# An antibody Fv against a flavin reductase from Micromonospora krabiensis

The surface covered by the binder, an antibody Fv, combines loops and helices of the Micromonospora krabiensis flavin reductase. It offers nonpolar side chains for packing, exposed backbone for hydrogen bonds and glutamates for ion pairs. All structures and effects on binding described here came from computation, and none was measured.

Target sequence: MVGPVPHTAQRPIWLCRECQEPWPCEPARLELQMQFRNGKASLAAYMAGYLTDAIGDMIKLLPDPNPAPDSQALFDRFIAWTNPSLHPDGGDR

Starting Fv: VH: EVQLVQSGAEVKKPGSSVKVSCKASGYSIYRKRIHWVRQAPGQSLEWIGYIRSYRSKTDYNQKFKNRATLTVDNPTNTAYMELSSLRSEDTAFYYCVNENGGLDYWGQGTLVTVSS VL: DIQLTQSPSTLSASVGDRVTITCRASESVRVEYLSYLTWFQQKPGKAPKLLMYAAKLLGSGVPSRFSGSGSGTEFTLTISSLQPDDFATYYCQQNVNYPWSFGQGTKVEVK

Predicted starting complex, target first:
Amino acid sequence: MVGPVPHTAQRPIWLCRECQEPWPCEPARLELQMQFRNGKASLAAYMAGYLTDAIGDMIKLLPDPNPAPDSQALFDRFIAWTNPSLHPDGGDR
Amino acid sequence: EVQLVQSGAEVKKPGSSVKVSCKASGYSIYRKRIHWVRQAPGQSLEWIGYIRSYRSKTDYNQKFKNRATLTVDNPTNTAYMELSSLRSEDTAFYYCVNENGGLDYWGQGTLVTVSS
Amino acid sequence: DIQLTQSPSTLSASVGDRVTITCRASESVRVEYLSYLTWFQQKPGKAPKLLMYAAKLLGSGVPSRFSGSGSGTEFTLTISSLQPDDFATYYCQQNVNYPWSFGQGTKVEVK
């Protein structure tokens, strides 16, 4: 039986090391929501750091002079899922 | 460390079936996509399909859909490819491929020779 | 289905030469910033060995004389200074869509 599987980003491609889905994958989002459930730190601010790193990596993977990465898609991928709808009523669990 | 070890070479007659095994060590293949690829002597590679035991996902190249069957035996951590109704043009090296985020691992290959 | 066409089919070269191999896809293999284009090296009687992934990223343990470039539909594998170990056949492969497809190969042989 295997224990919890780590869902971390593989840089510079930003796919999940475990499931090969775009990071943060669903398991990674759930784990991060649990870590930040007490509200003592902003998950959105935490994820903004990763978004900054991801933009830098993604620009280097694009050929010149291709368009910059889609900012709305990146916001949706890294930030949008962190809003208050992501604090389940089980915050003391 | 990931390692894929395939079963040995086979000589088959037309119309028969072959089943190639691919045993993984160093990790569980349960949640991984295991692909099968073949290469006829002197030619390029051709994708057969993949299987992922987790949630029972499969996809087959249409060329092989009615003849190829991909399975996984989870207790032995072994993937299998069975090809039926063999013809001489099925003579090829057959490889299992463990999808690993662009750093895929390949088995050593299994030569299947189909001749009368 | 996506077709991949390599050129040249055969290339004669000497140790120390700069070698360039191209791969053209019949439709884009890019999703956003990633081009799902992989390069393999194969020697007779051996399984293919991964050289490059995501068009321009080196595989594990691959010497830095190998480099990849391109995006979308046009890709290049370059060997900056050919070594004796580099005489082999090279294939491109796309993994953006199923079925996976492979180029027909480029054989690099001694001049």

Residues are numbered sequentially along each chain, without an antibody numbering scheme. Each variant was compared with the template, the best design up to that point.

Initially, light-chain Tyr33, Leu34, Tyr53, Lys56 and Leu57 covered a nonpolar patch formed by target loop residues Pro12, Ile13, Leu15 and Leu62 and helical Met58 and Leu61.

## Variant 1: heavy-chain p.Leu103Thr + light-chain p.Tyr53Gln

This pair was predicted to bind far more weakly. Heavy-chain Leu103 in CDR-H3 had only grazed target Gln10, whereas light-chain Tyr53, a framework residue, had packed against target Ile13. Replacing that ring with a polar amide may have cost nonpolar contact, but the variant could not be placed reliably on the target. The starting design remained the template.

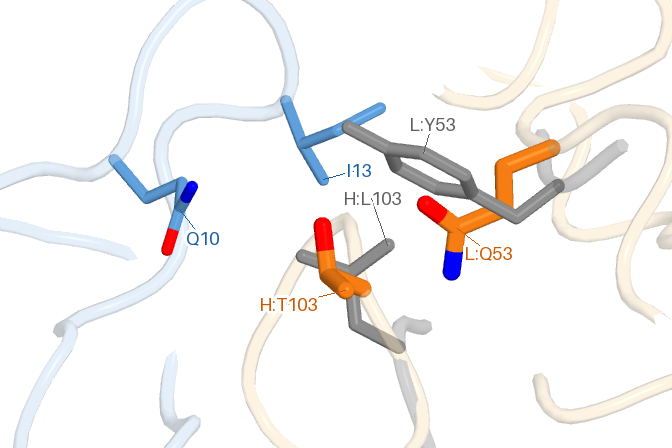
Light-chain p.Tyr53Gln + heavy-chain p.Leu103Thr near target Gln10 and Ile13, with old side chains gray, new ones orange and target residues blue. These views use one predicted model apiece and draw its polar contacts as dashes; the discussion ignores those that don't recur across predictions.

## Variant 2: light-chain p.Tyr33Trp + p.Tyr53Leu + p.Ala54Leu + p.Leu57Thr

Predicted affinity was much lower, and the changes were dropped. Light-chain Tyr33 in CDR-L1 had hydrogen-bonded to the backbone of target Ile13 while packing against Ile13, Met58, Leu61 and Leu62. Tryptophan is bulkier and lacks its hydroxyl. The other changes reshaped light-chain side chains beside target Pro12, Ile13 and Leu61. No dependable complex emerged, so the individual effects were unresolved.

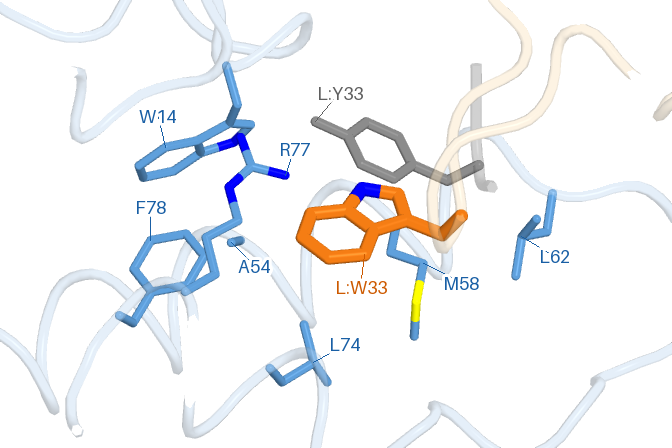
Light-chain p.Tyr33Trp with target Trp14, Met58, Leu62, Leu74 and Arg77.

## Variant 3: heavy-chain p.Arg31Tyr + light-chain p.Asn95Ser

The predicted effect was positive, and this variant became the template. Heavy-chain Arg31 in CDR-H1 had made no lasting contact, but tyrosine there packed against target His7, Glu18 and Pro27. In CDR-H2, heavy-chain Arg52 gained a salt bridge to target Glu21, and heavy-chain Tyr54 gained a hydrogen bond to target Glu26 and packing against Pro27.

Light-chain position 95 in CDR-L3 had no stable contact before or after. The new ring, a broad surface suited to packing against proline, was therefore the likelier cause, although it was not tested alone.

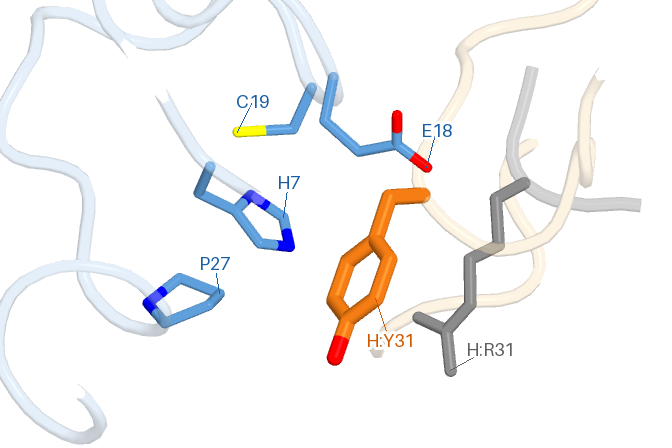
Heavy-chain p.Arg31Tyr with target His7, Glu18, Cys19 and Pro27.

## Variant 4: heavy-chain p.Thr58Ile + p.Asn100Thr + p.Leu103Thr + light-chain p.Ser35Thr

This variant was predicted to bind more tightly, and all four changes entered the template. The contacts did not explain the gain. Heavy-chain Asn100 in CDR-H3 had brushed target Gln10, Arg17 and Gln20, and threonine brushed only Gln20. The other positions made no persistent contact in either form.

Each new side chain was β-branched and might have restrained the local backbone. The tolerance of heavy-chain Thr103 here also cast suspicion on light-chain p.Tyr53Gln in variant 1.

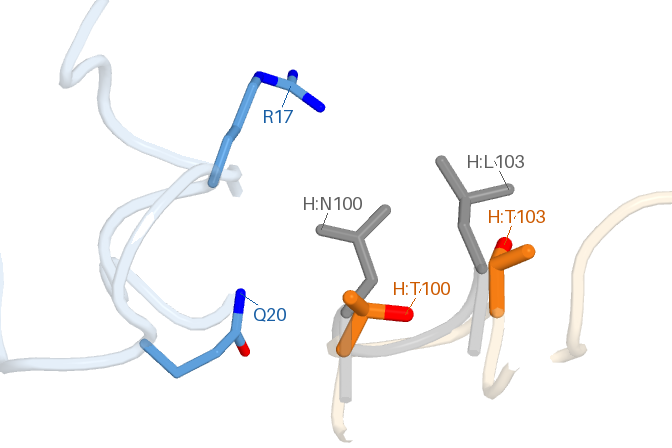
Heavy-chain p.Asn100Thr + p.Leu103Thr with target Arg17 and Gln20.

## Variant 5: light-chain p.Tyr33Thr + p.Tyr53Asn

By the model, this variant was far less likely to bind, and it was discarded. Both light-chain rings that had packed against target Ile13 became short polar groups. The binding position was uncertain, but threonine probably could not span the nonpolar patch or reach the target backbone as Tyr33 had.

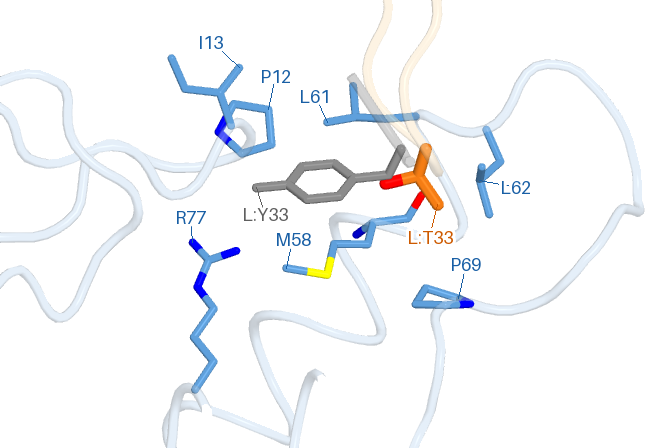
Light-chain p.Tyr33Thr, laid onto the template's pose, with target Ile13, Met58, Leu61 and Leu62.

## Variant 6: heavy-chain p.Lys32Leu + light-chain p.Tyr53Phe

The predicted effect was strongly negative, leaving the template unchanged. Heavy-chain Lys32 in CDR-H1 had formed a salt bridge with target Glu18, packed against it and hydrogen-bonded to the backbone of Arg17 and Glu18. Leucine held none of these contacts, and neighboring heavy-chain Tyr31 lost its packing against target Glu18 and Cys19.

Heavy-chain Arg33 gained a hydrogen bond to the target Cys19 backbone, and light-chain Phe53 still packed against target Ile13. Loss of the lysine's charged tip thus seemed the main cost.

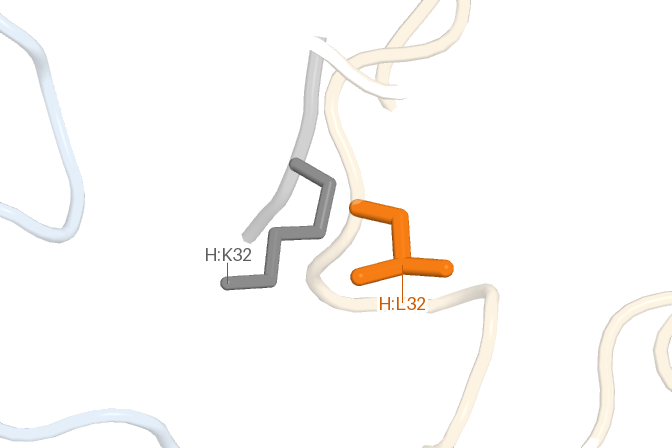
Heavy-chain p.Lys32Leu, with the template laid onto the new pose and no target residue close enough to be drawn.

## Variant 7: light-chain p.Tyr33Val + p.Tyr53Leu

Modelled affinity fell sharply, and neither change was kept. Both replacements were nonpolar, yet no credible binding position was found. Hydrophobicity alone apparently could not replace the reach and flat faces of the two rings around target Ile13, and valine's side chain could form no hydrogen bond.

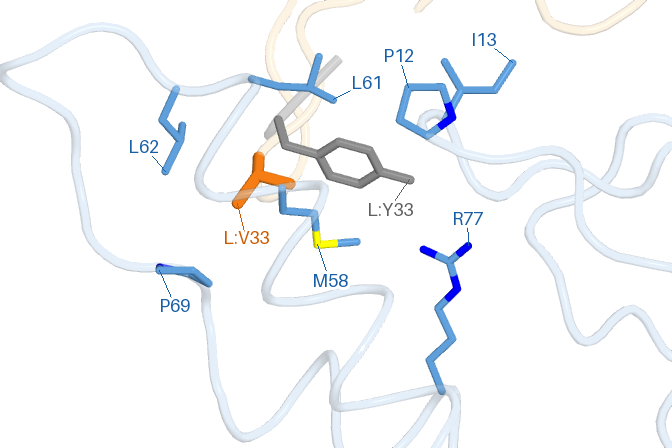
Light-chain p.Tyr33Val with target Ile13, Met58, Leu61 and Leu62.

## Variant 8: light-chain p.Leu34Lys + p.Tyr53Gly

Much weaker binding was predicted, so the template stood. Light-chain Leu34 in CDR-L1 had packed against target Ile13 and Leu15. Lysine would bring a charge to that nonpolar surface, while glycine would remove the adjacent ring altogether. Either could have mattered, and the complex was too uncertain to distinguish them.

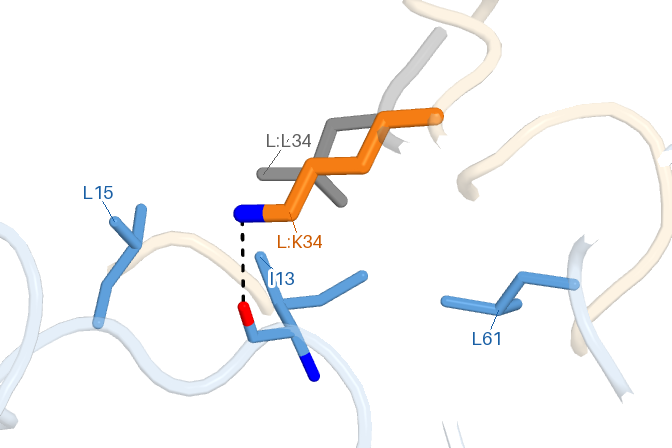
Light-chain p.Leu34Lys with target Ile13, Leu15 and Leu61.

## Variant 9: light-chain p.Tyr33Phe + p.Tyr53Arg

Predicted affinity was lower, and the pair was not adopted. Light-chain Phe33 retained target Met58 and Leu61 and reached Trp14 and Leu74, but lost Leu62 and both the packing and hydrogen bond to Ile13. Light-chain Arg53 still packed against target Ile13 and added a hydrogen bond to Gln20, while heavy-chain Gly101 lost its bond to that glutamine. Light-chain Glu32 gained a salt bridge to target Arg77.

A similar ring at 33 and a long side chain at 53 may have preserved enough packing to moderate the decline.

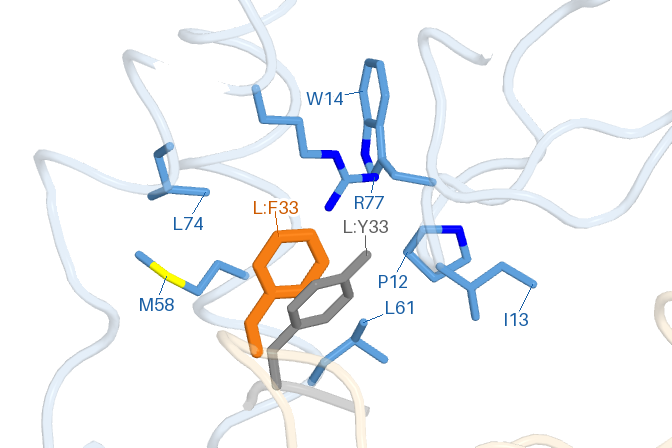
Light-chain p.Tyr33Phe with target Ile13, Trp14, Met58, Leu61 and Leu74.

## Variant 10: heavy-chain p.Arg33Lys + p.Tyr54Asp + light-chain p.Arg30Trp + p.Leu57Phe

This combination was predicted to bind far more weakly and was set aside. Heavy-chain Arg33 had paired with target Glu21, and heavy-chain Tyr54 had contacted target Glu26 and Pro27. Aspartate at 54 might repel Glu26. The light-chain changes put large rings where Arg30 had met target Pro63 and Leu57 had met target Pro12 and Leu61. Without a reliable structure, no single cause could be assigned.

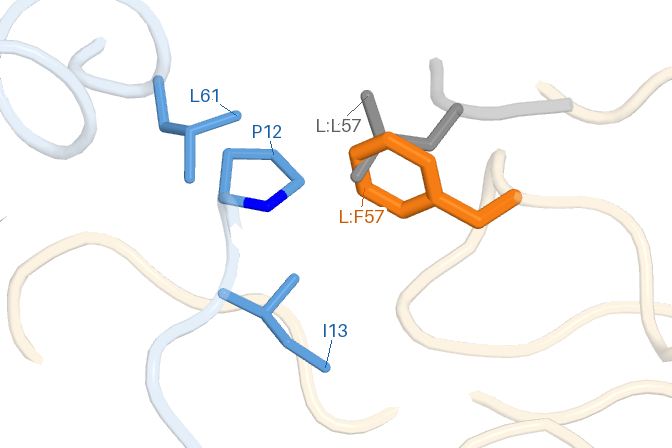
Light-chain p.Leu57Phe with target Pro12, Ile13 and Leu61.

## Variant 11: heavy-chain p.Arg33Leu + p.Glu99His

The pair had a large negative predicted effect and was not retained. Heavy-chain Leu33 merely grazed target Cys19, giving up arginine's salt bridge to Glu21, although heavy-chain Lys57 formed one instead. Heavy-chain position 99 in CDR-H3 only skimmed target Gln20 in both forms. Across the interface, light-chain Tyr33 lost its hydrogen bond and packing with target Ile13, suggesting that the whole Fv had shifted.

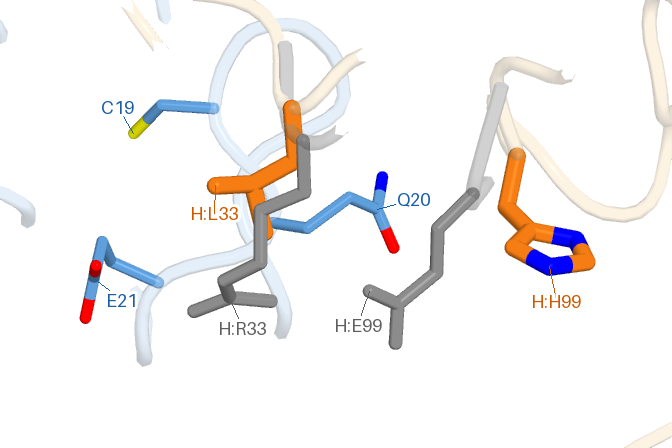
Heavy-chain p.Arg33Leu + p.Glu99His with target Cys19, Gln20 and Glu21.

## Variant 12: heavy-chain p.Arg52Val + p.Tyr54Phe + p.Arg55Leu + p.Glu99Pro

The model made this variant much less likely to bind, and the template was kept. In CDR-H2, heavy-chain Arg52 had paired with target Glu21, while heavy-chain Tyr54 and Arg55 had engaged target Glu26. Their nonpolar replacements could supply neither charge nor a hydroxyl, and proline might have distorted CDR-H3. No trustworthy complex was available to check either explanation.

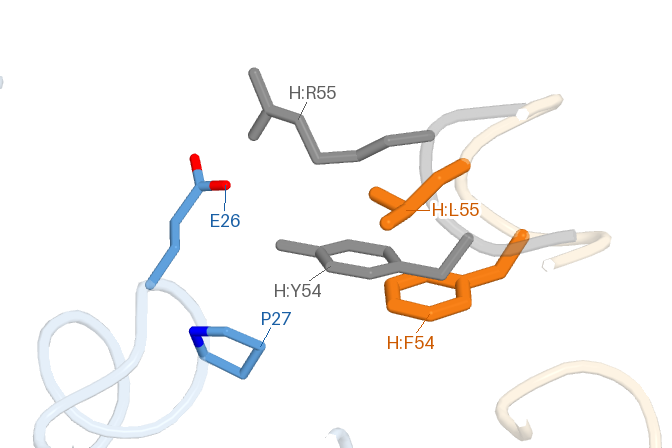
Heavy-chain p.Tyr54Phe + p.Arg55Leu, laid onto the template's pose, with target Glu26 and Pro27.

## Variant 13: light-chain p.Glu32Phe + p.Leu34Thr

Computed affinity was far lower, and both changes were abandoned. Light-chain position 32 exchanged a marginal contact with target Leu62 for one with Ala73. Light-chain Thr34 only brushed target Ile13, where leucine had packed against Ile13 and Leu15. Between them, unchanged light-chain Tyr33 lost target Ile13 and Leu61 and met Leu74 instead. Its placement apparently depended on its CDR-L1 neighbors.

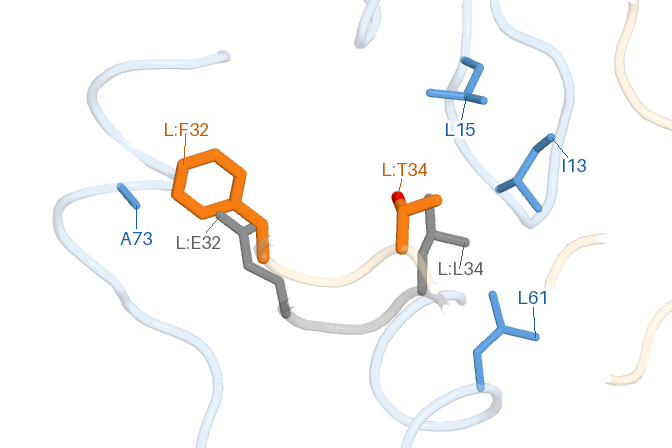
Light-chain p.Leu34Thr + p.Glu32Phe with target Ile13, Leu15, Leu61 and Ala73.

## Variant 14: heavy-chain p.Arg33Lys + light-chain p.Arg30Phe + p.Tyr33Arg + p.Leu34Asp

Binding was predicted to be much weaker, and the template stayed in place. Charges replaced light-chain Tyr33 and Leu34 over the nonpolar patch, where shedding water would probably be costly. The binder residues contacting target Glu21 and Pro63 changed too, and the variant found no well-defined position.

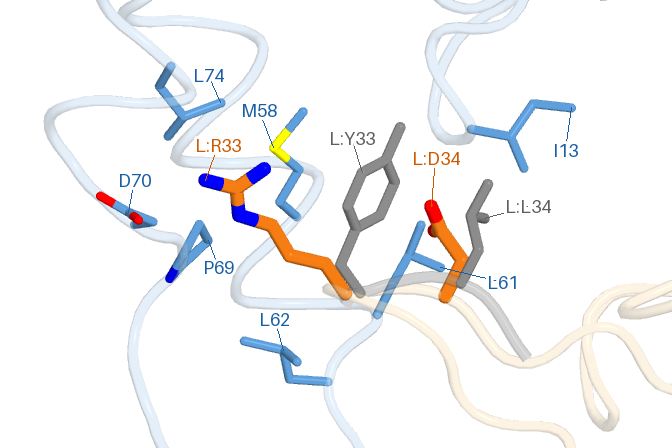
Light-chain p.Tyr33Arg + p.Leu34Asp, laid onto the template's pose, with target Ile13, Met58, Leu61 and Leu62.

## Variant 15: heavy-chain p.Arg52Asn + p.Thr100Lys + p.Gly101Asp + light-chain p.Leu57Trp

The predicted effect was markedly negative, so nothing was carried forward. Heavy-chain Asn52 lacked the charge to pair with target Glu21. The backbone of heavy-chain Gly101 had hydrogen-bonded to target Gln10 and Gln20, a close approach that larger residues at 100 and 101 might obstruct. Light-chain Trp57 might also crowd target Pro12 and Leu61. The pose was too doubtful to settle the matter.

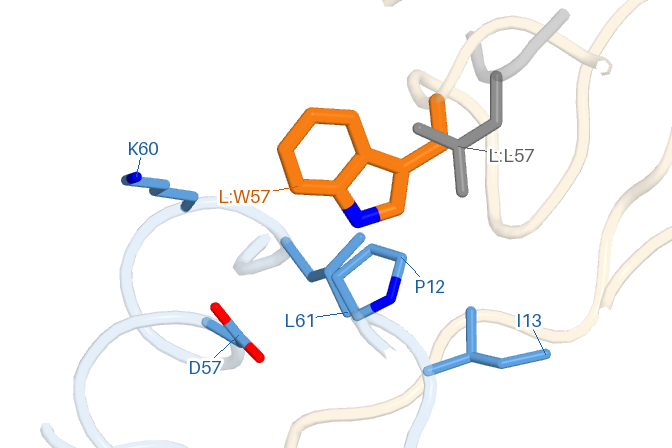
Light-chain p.Leu57Trp with target Pro12, Ile13 and Leu61.

## Variant 16: heavy-chain p.Arg33Lys + light-chain p.Tyr33Gln

Predicted affinity dropped steeply, and the pair was rejected. At heavy-chain 33, lysine preserved the charge facing target Glu21 but not arginine's reach or forked tip. At light-chain 33, glutamine preserved hydrogen bonding capacity but not the ring. Shape may have mattered at either site, though no convincing complex was obtained.

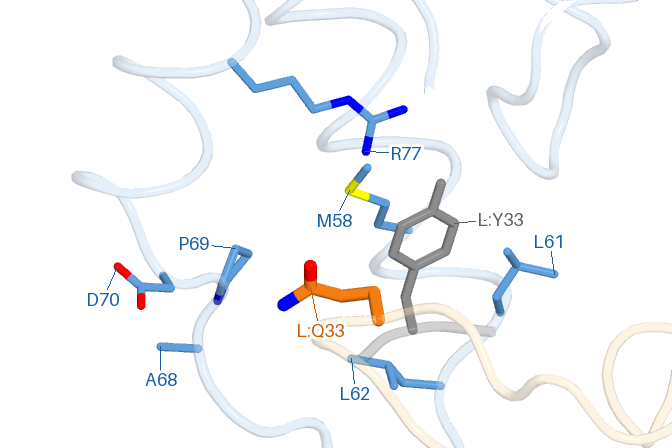
Light-chain p.Tyr33Gln with target Met58, Leu61, Leu62 and Arg77.

## The final design and the target's preferences

Variant 4 was the best design, carrying heavy-chain p.Arg31Tyr + p.Thr58Ile + p.Asn100Thr + p.Leu103Thr and light-chain p.Ser35Thr + p.Asn95Ser. It was predicted to bind far more tightly than the starting Fv, with moderate confidence in the modelled interface.

Final Fv: VH: EVQLVQSGAEVKKPGSSVKVSCKASGYSIYYKRIHWVRQAPGQSLEWIGYIRSYRSKIDYNQKFKNRATLTVDNPTNTAYMELSSLRSEDTAFYYCVNETGGTDYWGQGTLVTVSS VL: DIQLTQSPSTLSASVGDRVTITCRASESVRVEYLTYLTWFQQKPGKAPKLLMYAAKLLGSGVPSRFSGSGSGTEFTLTISSLQPDDFATYYCQQSVNYPWSFGQGTKVEVK

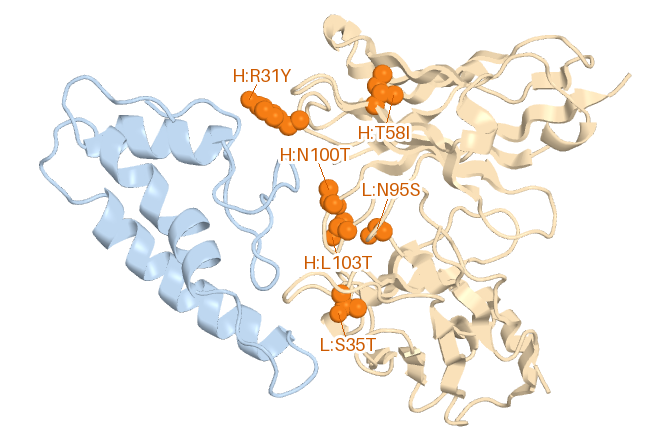
The final complex, with the target pale blue, the binder pale orange and side chains that differ from the start as orange spheres.

Over the nonpolar patch around target Ile13 and Leu61, the predictions favored light-chain Tyr33, with both its ring and its hydroxyl, supported by aromatic Tyr53 and aliphatic Leu34 and Leu57. Facing target Glu18, Glu21 and Glu26, they favored basic heavy-chain Lys32, Arg33, Arg52 and Arg55. Heavy-chain Tyr31 and Tyr54 supplied rings against target Pro27, and compact Gly101 offered its backbone to target Gln10 and Gln20.

Because changes always came in groups, these preferences remained inferences. The predictions argued against shrinking or adding charge to the side chains over the nonpolar patch, crowding it with tryptophan, and removing positive charge opposite the target's glutamates.